Designing a nanobody against an ASCH domain protein

A proline in a surface loop is the landmark of this site on the target, an ASCH domain-containing protein from Enterobacterales. Its rigid, nonpolar ring directly follows a glutamate and an arginine, so a binder meets hydrocarbon and both kinds of charge within a short stretch of chain. All structures and binding outcomes described here were predicted by a computational model, and none was measured.

Target sequence: MKEILISIKPKYISQILKGNKTIELRKKVGRFFMPNAEIYLYSSSPVKALVAKARIKDVEKVTLKDLNERKADILKAACISEDDFDVYYNGCDSSYLIYLEGVVLFERPLSLAELRHYGFTPPQSFCYLDNELHSFLVAEGLI

Starting nanobody (VHH) sequence: QVQLQESGGGLVQPGGSLRLSCAASGTDFSITFMGWYRQAPGKERELVASILPDGIAKYAESVEGRFTISRDNVKNTLYLQMNSLKPEDTAMYYCRDESTLSWGQGTQVTVSS

Folding the sequences together gives this model.
């Protein structure tokens, strides 16, 4: 099972850490997005830091029709505005709902400047954690 | 570039309180994440507390309940309120801009009777 690192905008990271956002929305996921997978939360620009880990509770593939029928509930659980939702899904016919649980804030954030020493490049959407970065996180006592 | 200036250290009796300040310049403080670290003689520098731009904070177990990290994004200042101080808290205290990996010069805290 691969460990996942996912890029999320700072405002949504804040909502995850506060416990308000329990669903992450994606047009695409990887092969290892499955229940019980470890997922590491990278707060994207301008923050640029790895801040927390969580666990995938479930991954649900839904049609655009299902998204629109459940829109109010999804907007609330994902902490996304209707305008941002409409822009994101314009022209899409399906989506993935990634249910998050077990959110743990790291004792300290790890900045991009620090992560680059271990060969890290911020993904546009997600990547899988490589052995070097994993070893660094273990050495820092963060996992 | 980034400049961090700590102040507020000093000599205090056990059970006393101090408030450290760290004035930041040369950075967009409203989007930075910050930390307080300390280094006692003969020991490695250790994290005391960290704080995200929105104020969410995390503490080392040894100081939780006694220390409070806070930030004022208008004044570009990081704070550490230290209560119920113990001799074990004696150390040089440093603020750090975790976004740029920049350190301040440090301020000495000595807890002694």
């Amino acid at each position: 099972m691969k460990e996942i690192l996912i890029s999320i905008k700072p405002k949504y990271i804040s909502q995850i850490l506060k416990g308000n956002k329990t669903i992450e929305l994606r047009k695409k996921v990887g092969r290892f997005f499955m229940p019980n997978a470890e997922i590491y939360l990278y707060s994207s620009s301008p923050v640029k830091a790895l801040v927390a880990k969580a666990r995938i509770k479930d991954v649900e593939k839904v049609t655009l029709k299902d998204l629109n029928e459940r829109k109010a509930d999804i907007l609330k659980a994902a902490c996304i505005s209707e305008d941002d939702f409409d822009v994101y899904y314009n022209g899409c016919d399906s989506s993935y709902l990634i249910y998050l649980e077990g959110v743990v804030l790291f004792e300290r954030p790890l900045s991009l400047a620090e992560l680059r020493h271990y060969g890290f490049t911020p993904p546009q959407s997600f990547c899988y954690l490589d052995n070097e970065l994993h070893s660094f996180l273990v050495a820092e006592g963060l996992i | 570039q980034v400049q961090l200036q700590e102040s507020g250290g000093g000599l205090v009796q056990p059970g006393g309180s101090l408030r450290l300040s760290c004035a930041a310049s040369g950075t967009d403080f409203s989007i930075t994440f910050m930390g307080w670290y300390r280094q006692a003689p003969g020991k490695e520098r250790e994290l005391v507390a960290s704080i995200l731009p929105d104020g969410i904070a995390k503490y080392a177990e040894s100081v939780e309940g006694r220390f409070t990290i806070s930030r004022d994004n208008v004044k570009n200042t990081l704070y550490l309120q230290m209560n119920s101080l113990k001799p074990e808290d004696t150390a040089m205290y440093y603020c750090r801009d975790e976004s740029t990996l920049s350190w301040g010069q440090g301020t000495q805290v000595t807890v002694s009777s």

Residues are numbered sequentially along each chain, without an antibody numbering scheme. In the starting model, that proline, P109, lay against the nanobody's CDR1. CDR2 reached both the target loop around L105 and E107 and a helix carrying S14, L17 and K18, while CDR3 lay by target S111, A113 and E114. Each trial mutated the working design, meaning the best design so far, and was compared with it.

Trial 1, F33W, scored below the working design. The CDR1 phenylalanine had rested against target V47, A49, P109 and S111, a mostly nonpolar patch. With tryptophan, the model could not place the nanobody reliably, so there were no new contacts to interpret. The larger ring may have been too bulky for the patch.

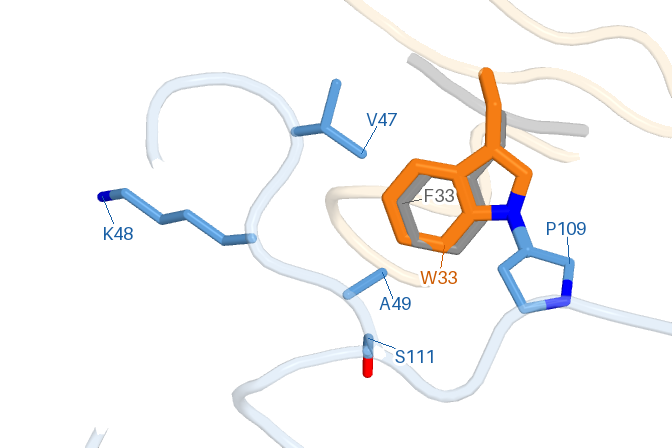
F33W is shown with target V47, A49, P109 and S111, with the old side chain in gray, the new one in orange and target residues in blue. In every panel, a dashed line is a polar contact in that particular model; a bond that most other predictions lack is treated as absent in the text.

In trial 2, I31L was computed to be unfavorable. This CDR1 isoleucine had leaned on the ring of target P46, and the leucine variant had no dependable pose. The two side chains are equal in size and similarly hydrophobic, so the position of the branch may have mattered.

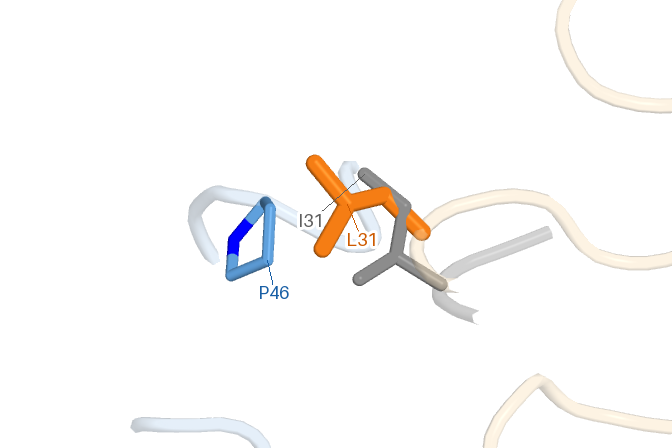
I31L is shown beside target P46.

Trial 3 introduced D54N, which scored below the working design. In CDR2, the aspartate had formed a hydrogen bond with S14 of the target helix, whereas the variant's placement was uncertain. Asparagine has nearly the same shape, but its neutral amide is generally a weaker acceptor than a carboxylate, which could explain the loss.

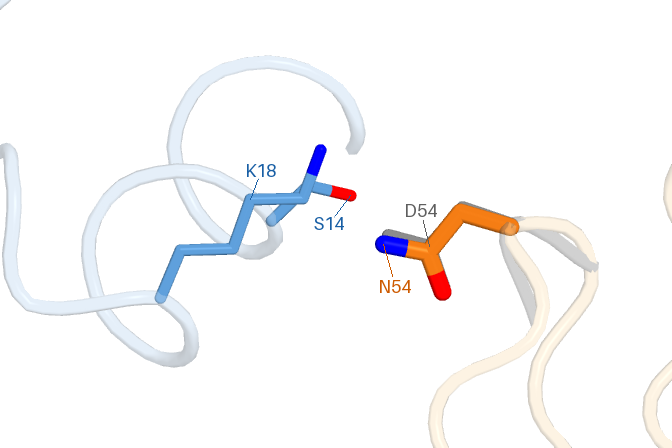
D54N, laid onto the earlier design's pose, appears with target S14 and K18.

L52V, in trial 4, was computed to be unfavorable. The CDR2 leucine had only grazed target L17, V51, L105 and P109, yet shortening it left the complex poorly defined. Even light contact may have helped to cover these nonpolar residues.

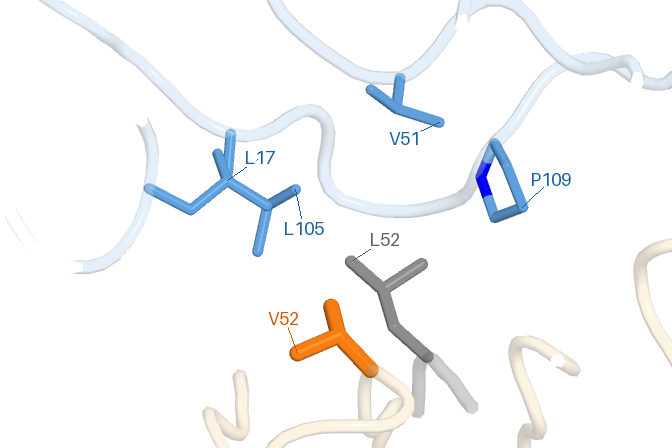
L52V is drawn among target L17, V51, L105 and P109.

Trial 5 tested D54I, and it scored below the working design. An isoleucine side chain cannot make the aspartate's hydrogen bond to target S14, and no trustworthy arrangement emerged in its place. Hydrocarbon was probably a poor partner for the serine hydroxyl.

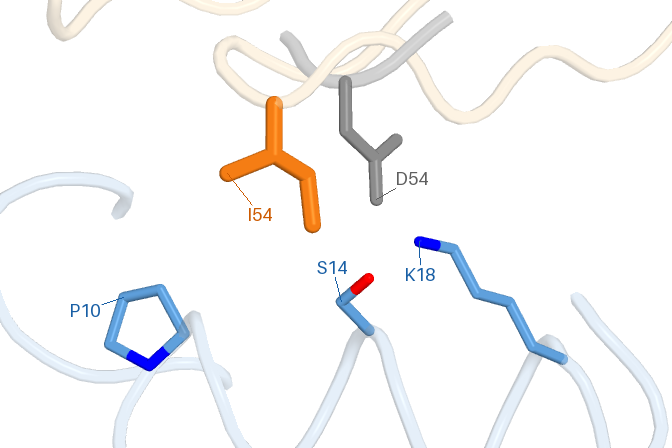
D54I is shown with target P10, S14 and K18.

In trial 6, L101N scored far below the working design. The CDR3 leucine had lain against target A113 and E114, and with asparagine the model found no convincing fit. A polar amide is costly to take out of water and was plausibly a poor substitute against the alanine's methyl group.

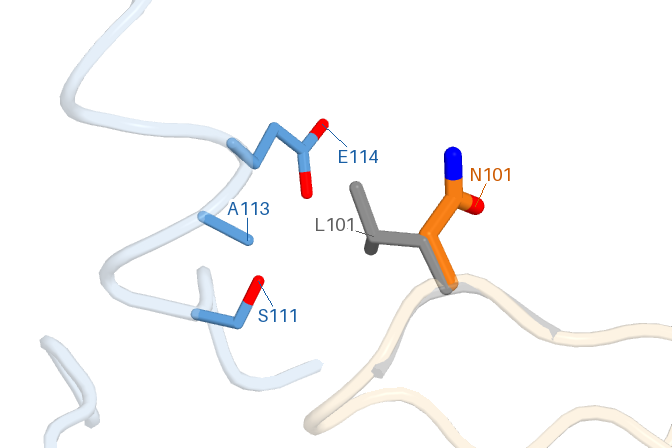
L101N, superimposed on the earlier design's pose, appears with target S111, A113 and E114.

The mutation in trial 7, L101R, was computed to be unfavorable. Arginine could in principle pair with target E114, which the leucine had touched, but the prediction was too uncertain to support such a salt bridge. The result suggested that a charge did not make up for the leucine's nonpolar surface.

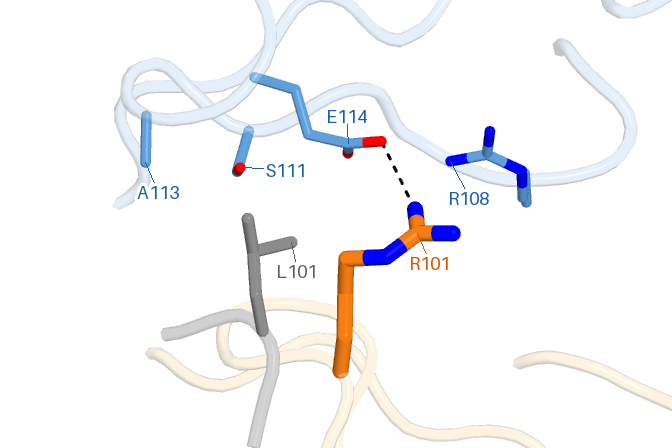
L101R is drawn with target R108, S111, A113 and E114.

Trial 8, S50E, was computed to be strongly unfavorable. The CDR2 serine had made a hydrogen bond to the backbone of target E107, and the variant could not be positioned with confidence. A charged glutamate side chain cannot donate a hydrogen bond, and it may also have been repelled by E107.

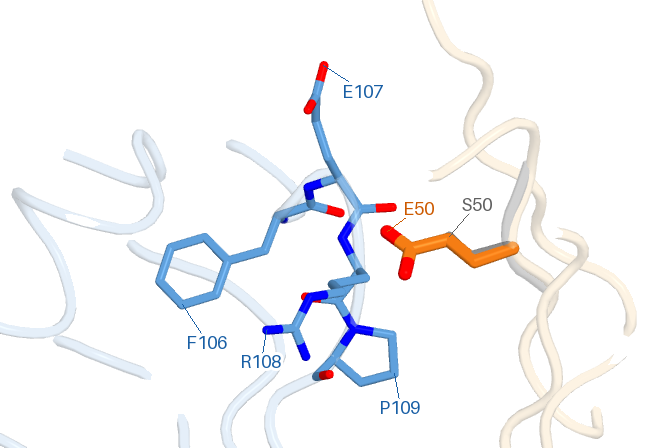
S50E, laid onto the earlier design's pose, is shown with target F106, E107, R108 and P109.

With K58W, trial 9 scored below the working design. This CDR2 lysine had lain along target L105 and E107 and formed a hydrogen bond to the L105 backbone. Tryptophan gave no reliable complex, perhaps because a rigid, neutral ring could not reproduce the reach of a flexible chain with a charged tip.

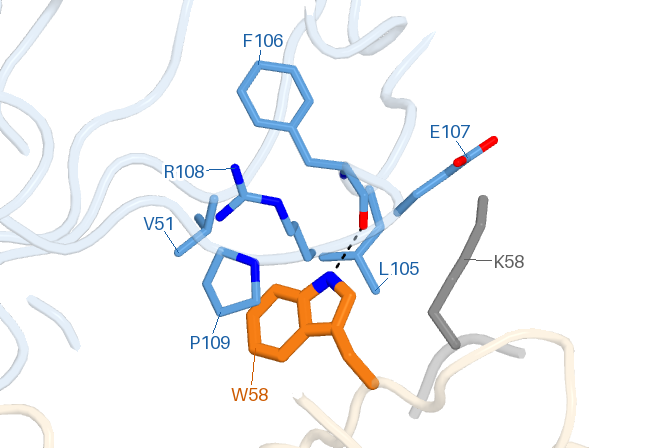
K58W appears with target V51 and the loop from L105 to P109.

Trial 10 made the mutation L52I, which was computed to be unfavorable. The leucine's glancing contacts with target L17, V51, L105 and P109 gave way to an uncertain pose. Because isoleucine kept the size and hydrophobicity, the result pointed to side-chain shape, possibly through its effect on CDR2 itself.

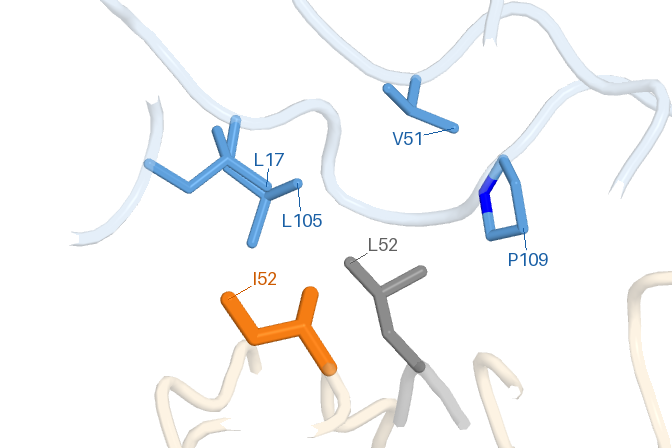
L52I is shown among target L17, V51, L105 and P109.

In trial 11, L101A scored below the working design. Alanine removed most of the side chain that had met target A113 and E114, and the model did not settle on a placement. Together with the asparagine and arginine results, this suggested that a sizeable nonpolar group was useful here in the starting design.

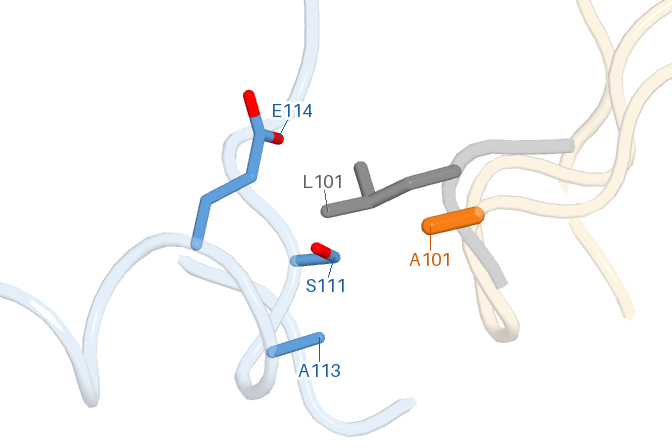
L101A is drawn beside target S111, A113 and E114.

S50N was computed to be unfavorable in trial 12. Asparagine can donate a hydrogen bond, but there was no credible pose in which it took over the serine's bond to the target E107 backbone. Hydrogen-bonding ability alone was apparently not enough at this position.

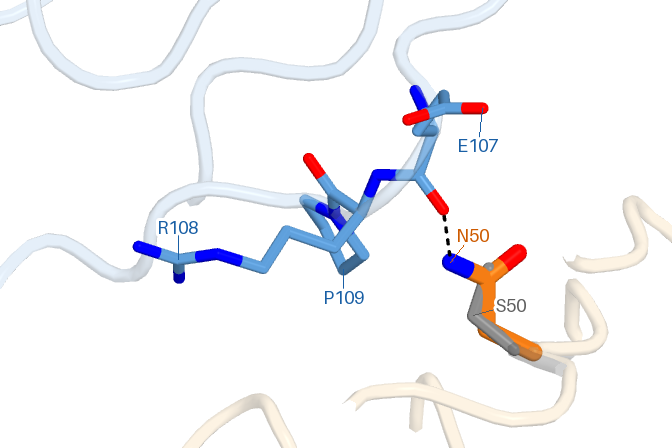
S50N is shown with target E107, R108 and P109.

Trial 13, L52Y, scored below the working design. A large ring with a hydroxyl replaced the leucine that had brushed target L17, V51, L105 and P109, and the binding geometry became doubtful. Smaller, equal-sized and larger replacements had now all lost to leucine, a preference that its sparse contacts did not really explain.

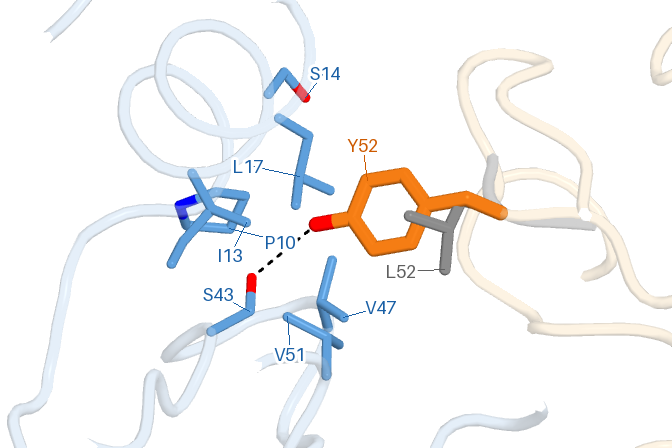
L52Y appears with target residues including I13, S14, L17, V47 and V51.

In trial 14, D54H scored far below the working design. Histidine can form hydrogen bonds, but no well-defined complex showed it replacing the aspartate at target S14. All the substitutions tried here removed a negative charge, so attraction to the nearby target K18 may also have mattered, although no salt bridge had been modelled.

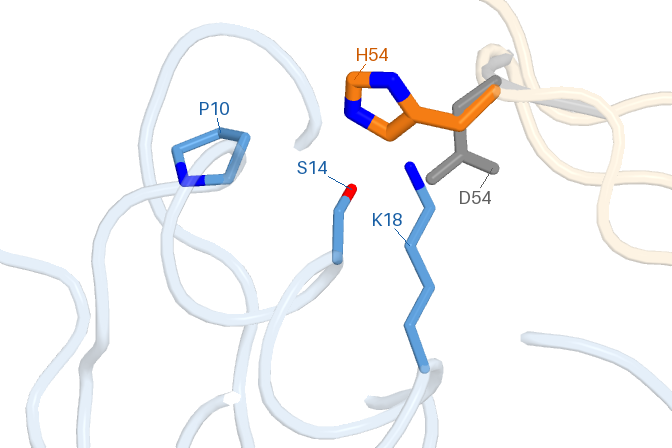
D54H, placed on the earlier design's pose, is drawn with target P10, S14 and K18.

Trial 15 introduced S99K, which scored far above the working design. The CDR3 serine had made only faint contact with target S111 and A113, whereas the lysine formed a hydrogen bond to the backbone of target P46. A proline backbone offers a carbonyl acceptor, and lysine carries a donor on a long chain, so the mutation probably gave CDR3 an anchor on a second target loop. S99K was carried forward.

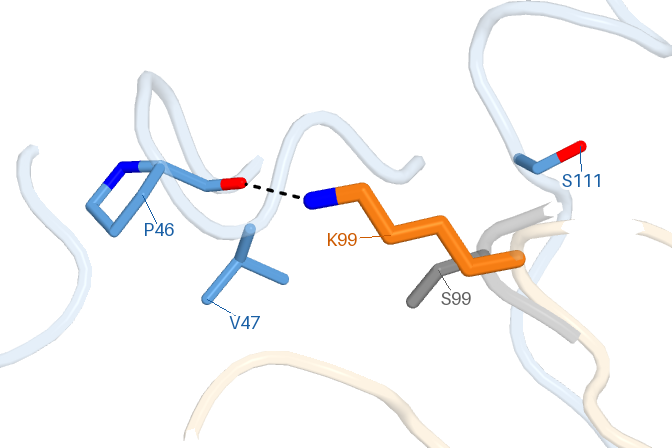
S99K is shown with target P46, V47 and S111.

Trial 16 applied D54N to the working design that now carried K99, and it was computed to be strongly unfavorable. The aspartate had still been bonded to target S14, and the amide again left the nanobody without a secure placement. The gain in CDR3 had apparently not made the carboxylate dispensable, and D54 stayed.

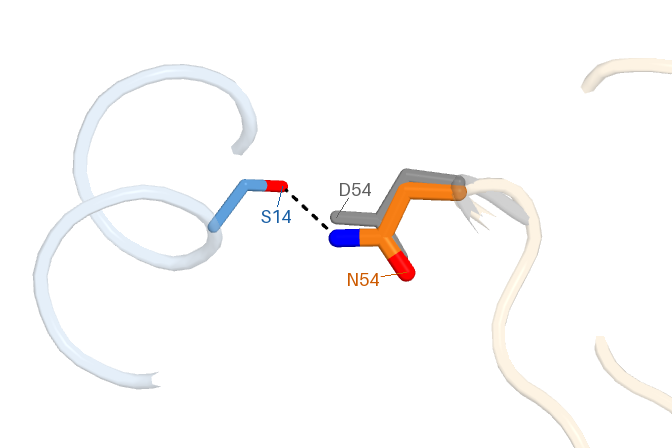
D54N is drawn beside target S14.

In trial 17, S50W scored far above the working design. The serine had bonded to the target E107 backbone and touched R108. Tryptophan kept both interactions, added a hydrogen bond to the backbone of target F106, and spread over V51, L105 and P109. Its indole combines a donor with a broad nonpolar face, which glutamate and asparagine both lack, so their poor showing was unlikely to reflect a simple shortage of room.

The surrounding interface shifted as well. Binder K58 exchanged its hydrogen bond to the target L105 backbone for a salt bridge with E107. Binder P53 came against target V47, and binder E98 against target P109, while binder L47 lost its packing with target E107 and binder L52 drew back from P109. Some of the gain may have come from this readjustment. S50W joined S99K in the working design.

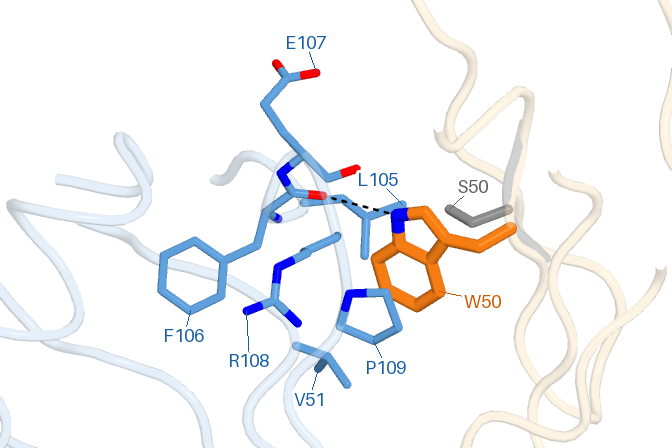
S50W appears with target V51, L105, F106, E107, R108 and P109.

F33I, in trial 18, was computed to be favorable. Where the phenylalanine had touched target V47, A49, P109 and S111, isoleucine kept only V47 and P109, and binder P53 lost its contact with V47. These losses do not explain an improvement. With binder W50 now also against P109, a more compact hydrophobic side chain may have fitted more easily, in keeping with the earlier result for the bulkier F33W. The mutation was kept, though it was never tested without W50 and K99.

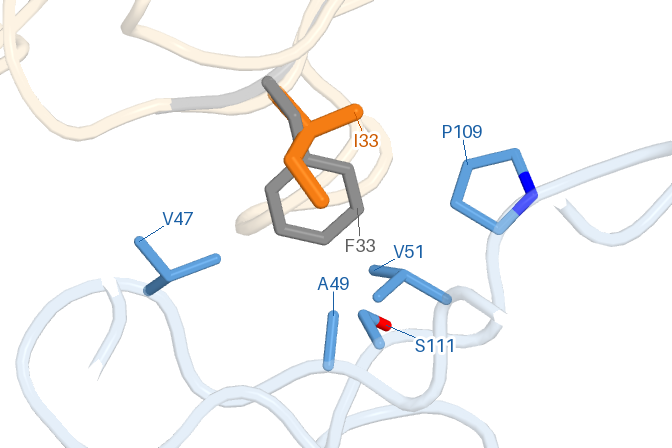
F33I is shown with target V47, A49, V51, P109 and S111.

The best design overall was F33I+S50W+S99K, which scored far above the starting nanobody and had a confidently predicted interface.

Final sequence: QVQLQESGGGLVQPGGSLRLSCAASGTDFSITIMGWYRQAPGKERELVAWILPDGIAKYAESVEGRFTISRDNVKNTLYLQMNSLKPEDTAMYYCRDEKTLSWGQGTQVTVSS

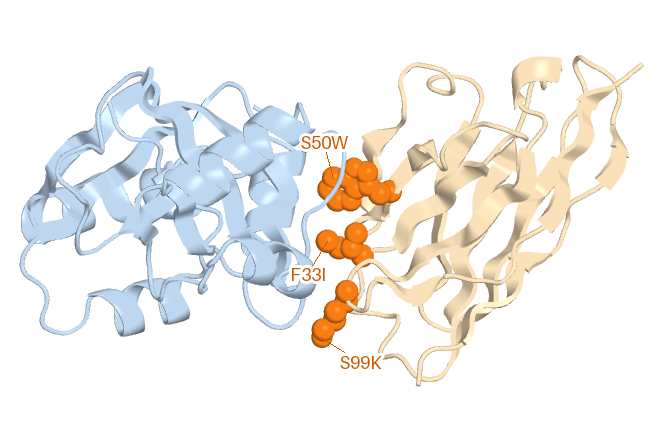
The whole final complex is shown with the target in pale blue, the binder in pale orange and the side chains that differ from the start as orange spheres.

The predictions favored a binder that covered the nonpolar surface around target P109 and made hydrogen bonds to the exposed backbone of the target's loops. The largest gains came from tryptophan at binder position 50, which did both, and from lysine at 99, which reached the backbone of target P46. Alongside them, isoleucine was preferred at binder position 33, against target V47 and P109. The predictions also favored keeping the binder's D54 for target S14, its I31 for target P46, and its K58, which ended up paired with target E107. Binder L47 on target R108, I56 on the target helix and E98 at target P109 and S111 completed the modelled interface, but were never varied.

The changes to avoid, according to the predictions, were removing the carboxylate at binder position 54, putting glutamate or asparagine at 50, putting tryptophan at 33 or 58, and exchanging isoleucine for leucine at 31. They also favored leaving the binder's L52 and L101 alone: neither was among the main contacts of the final model, yet every replacement tried in the starting design scored below leucine.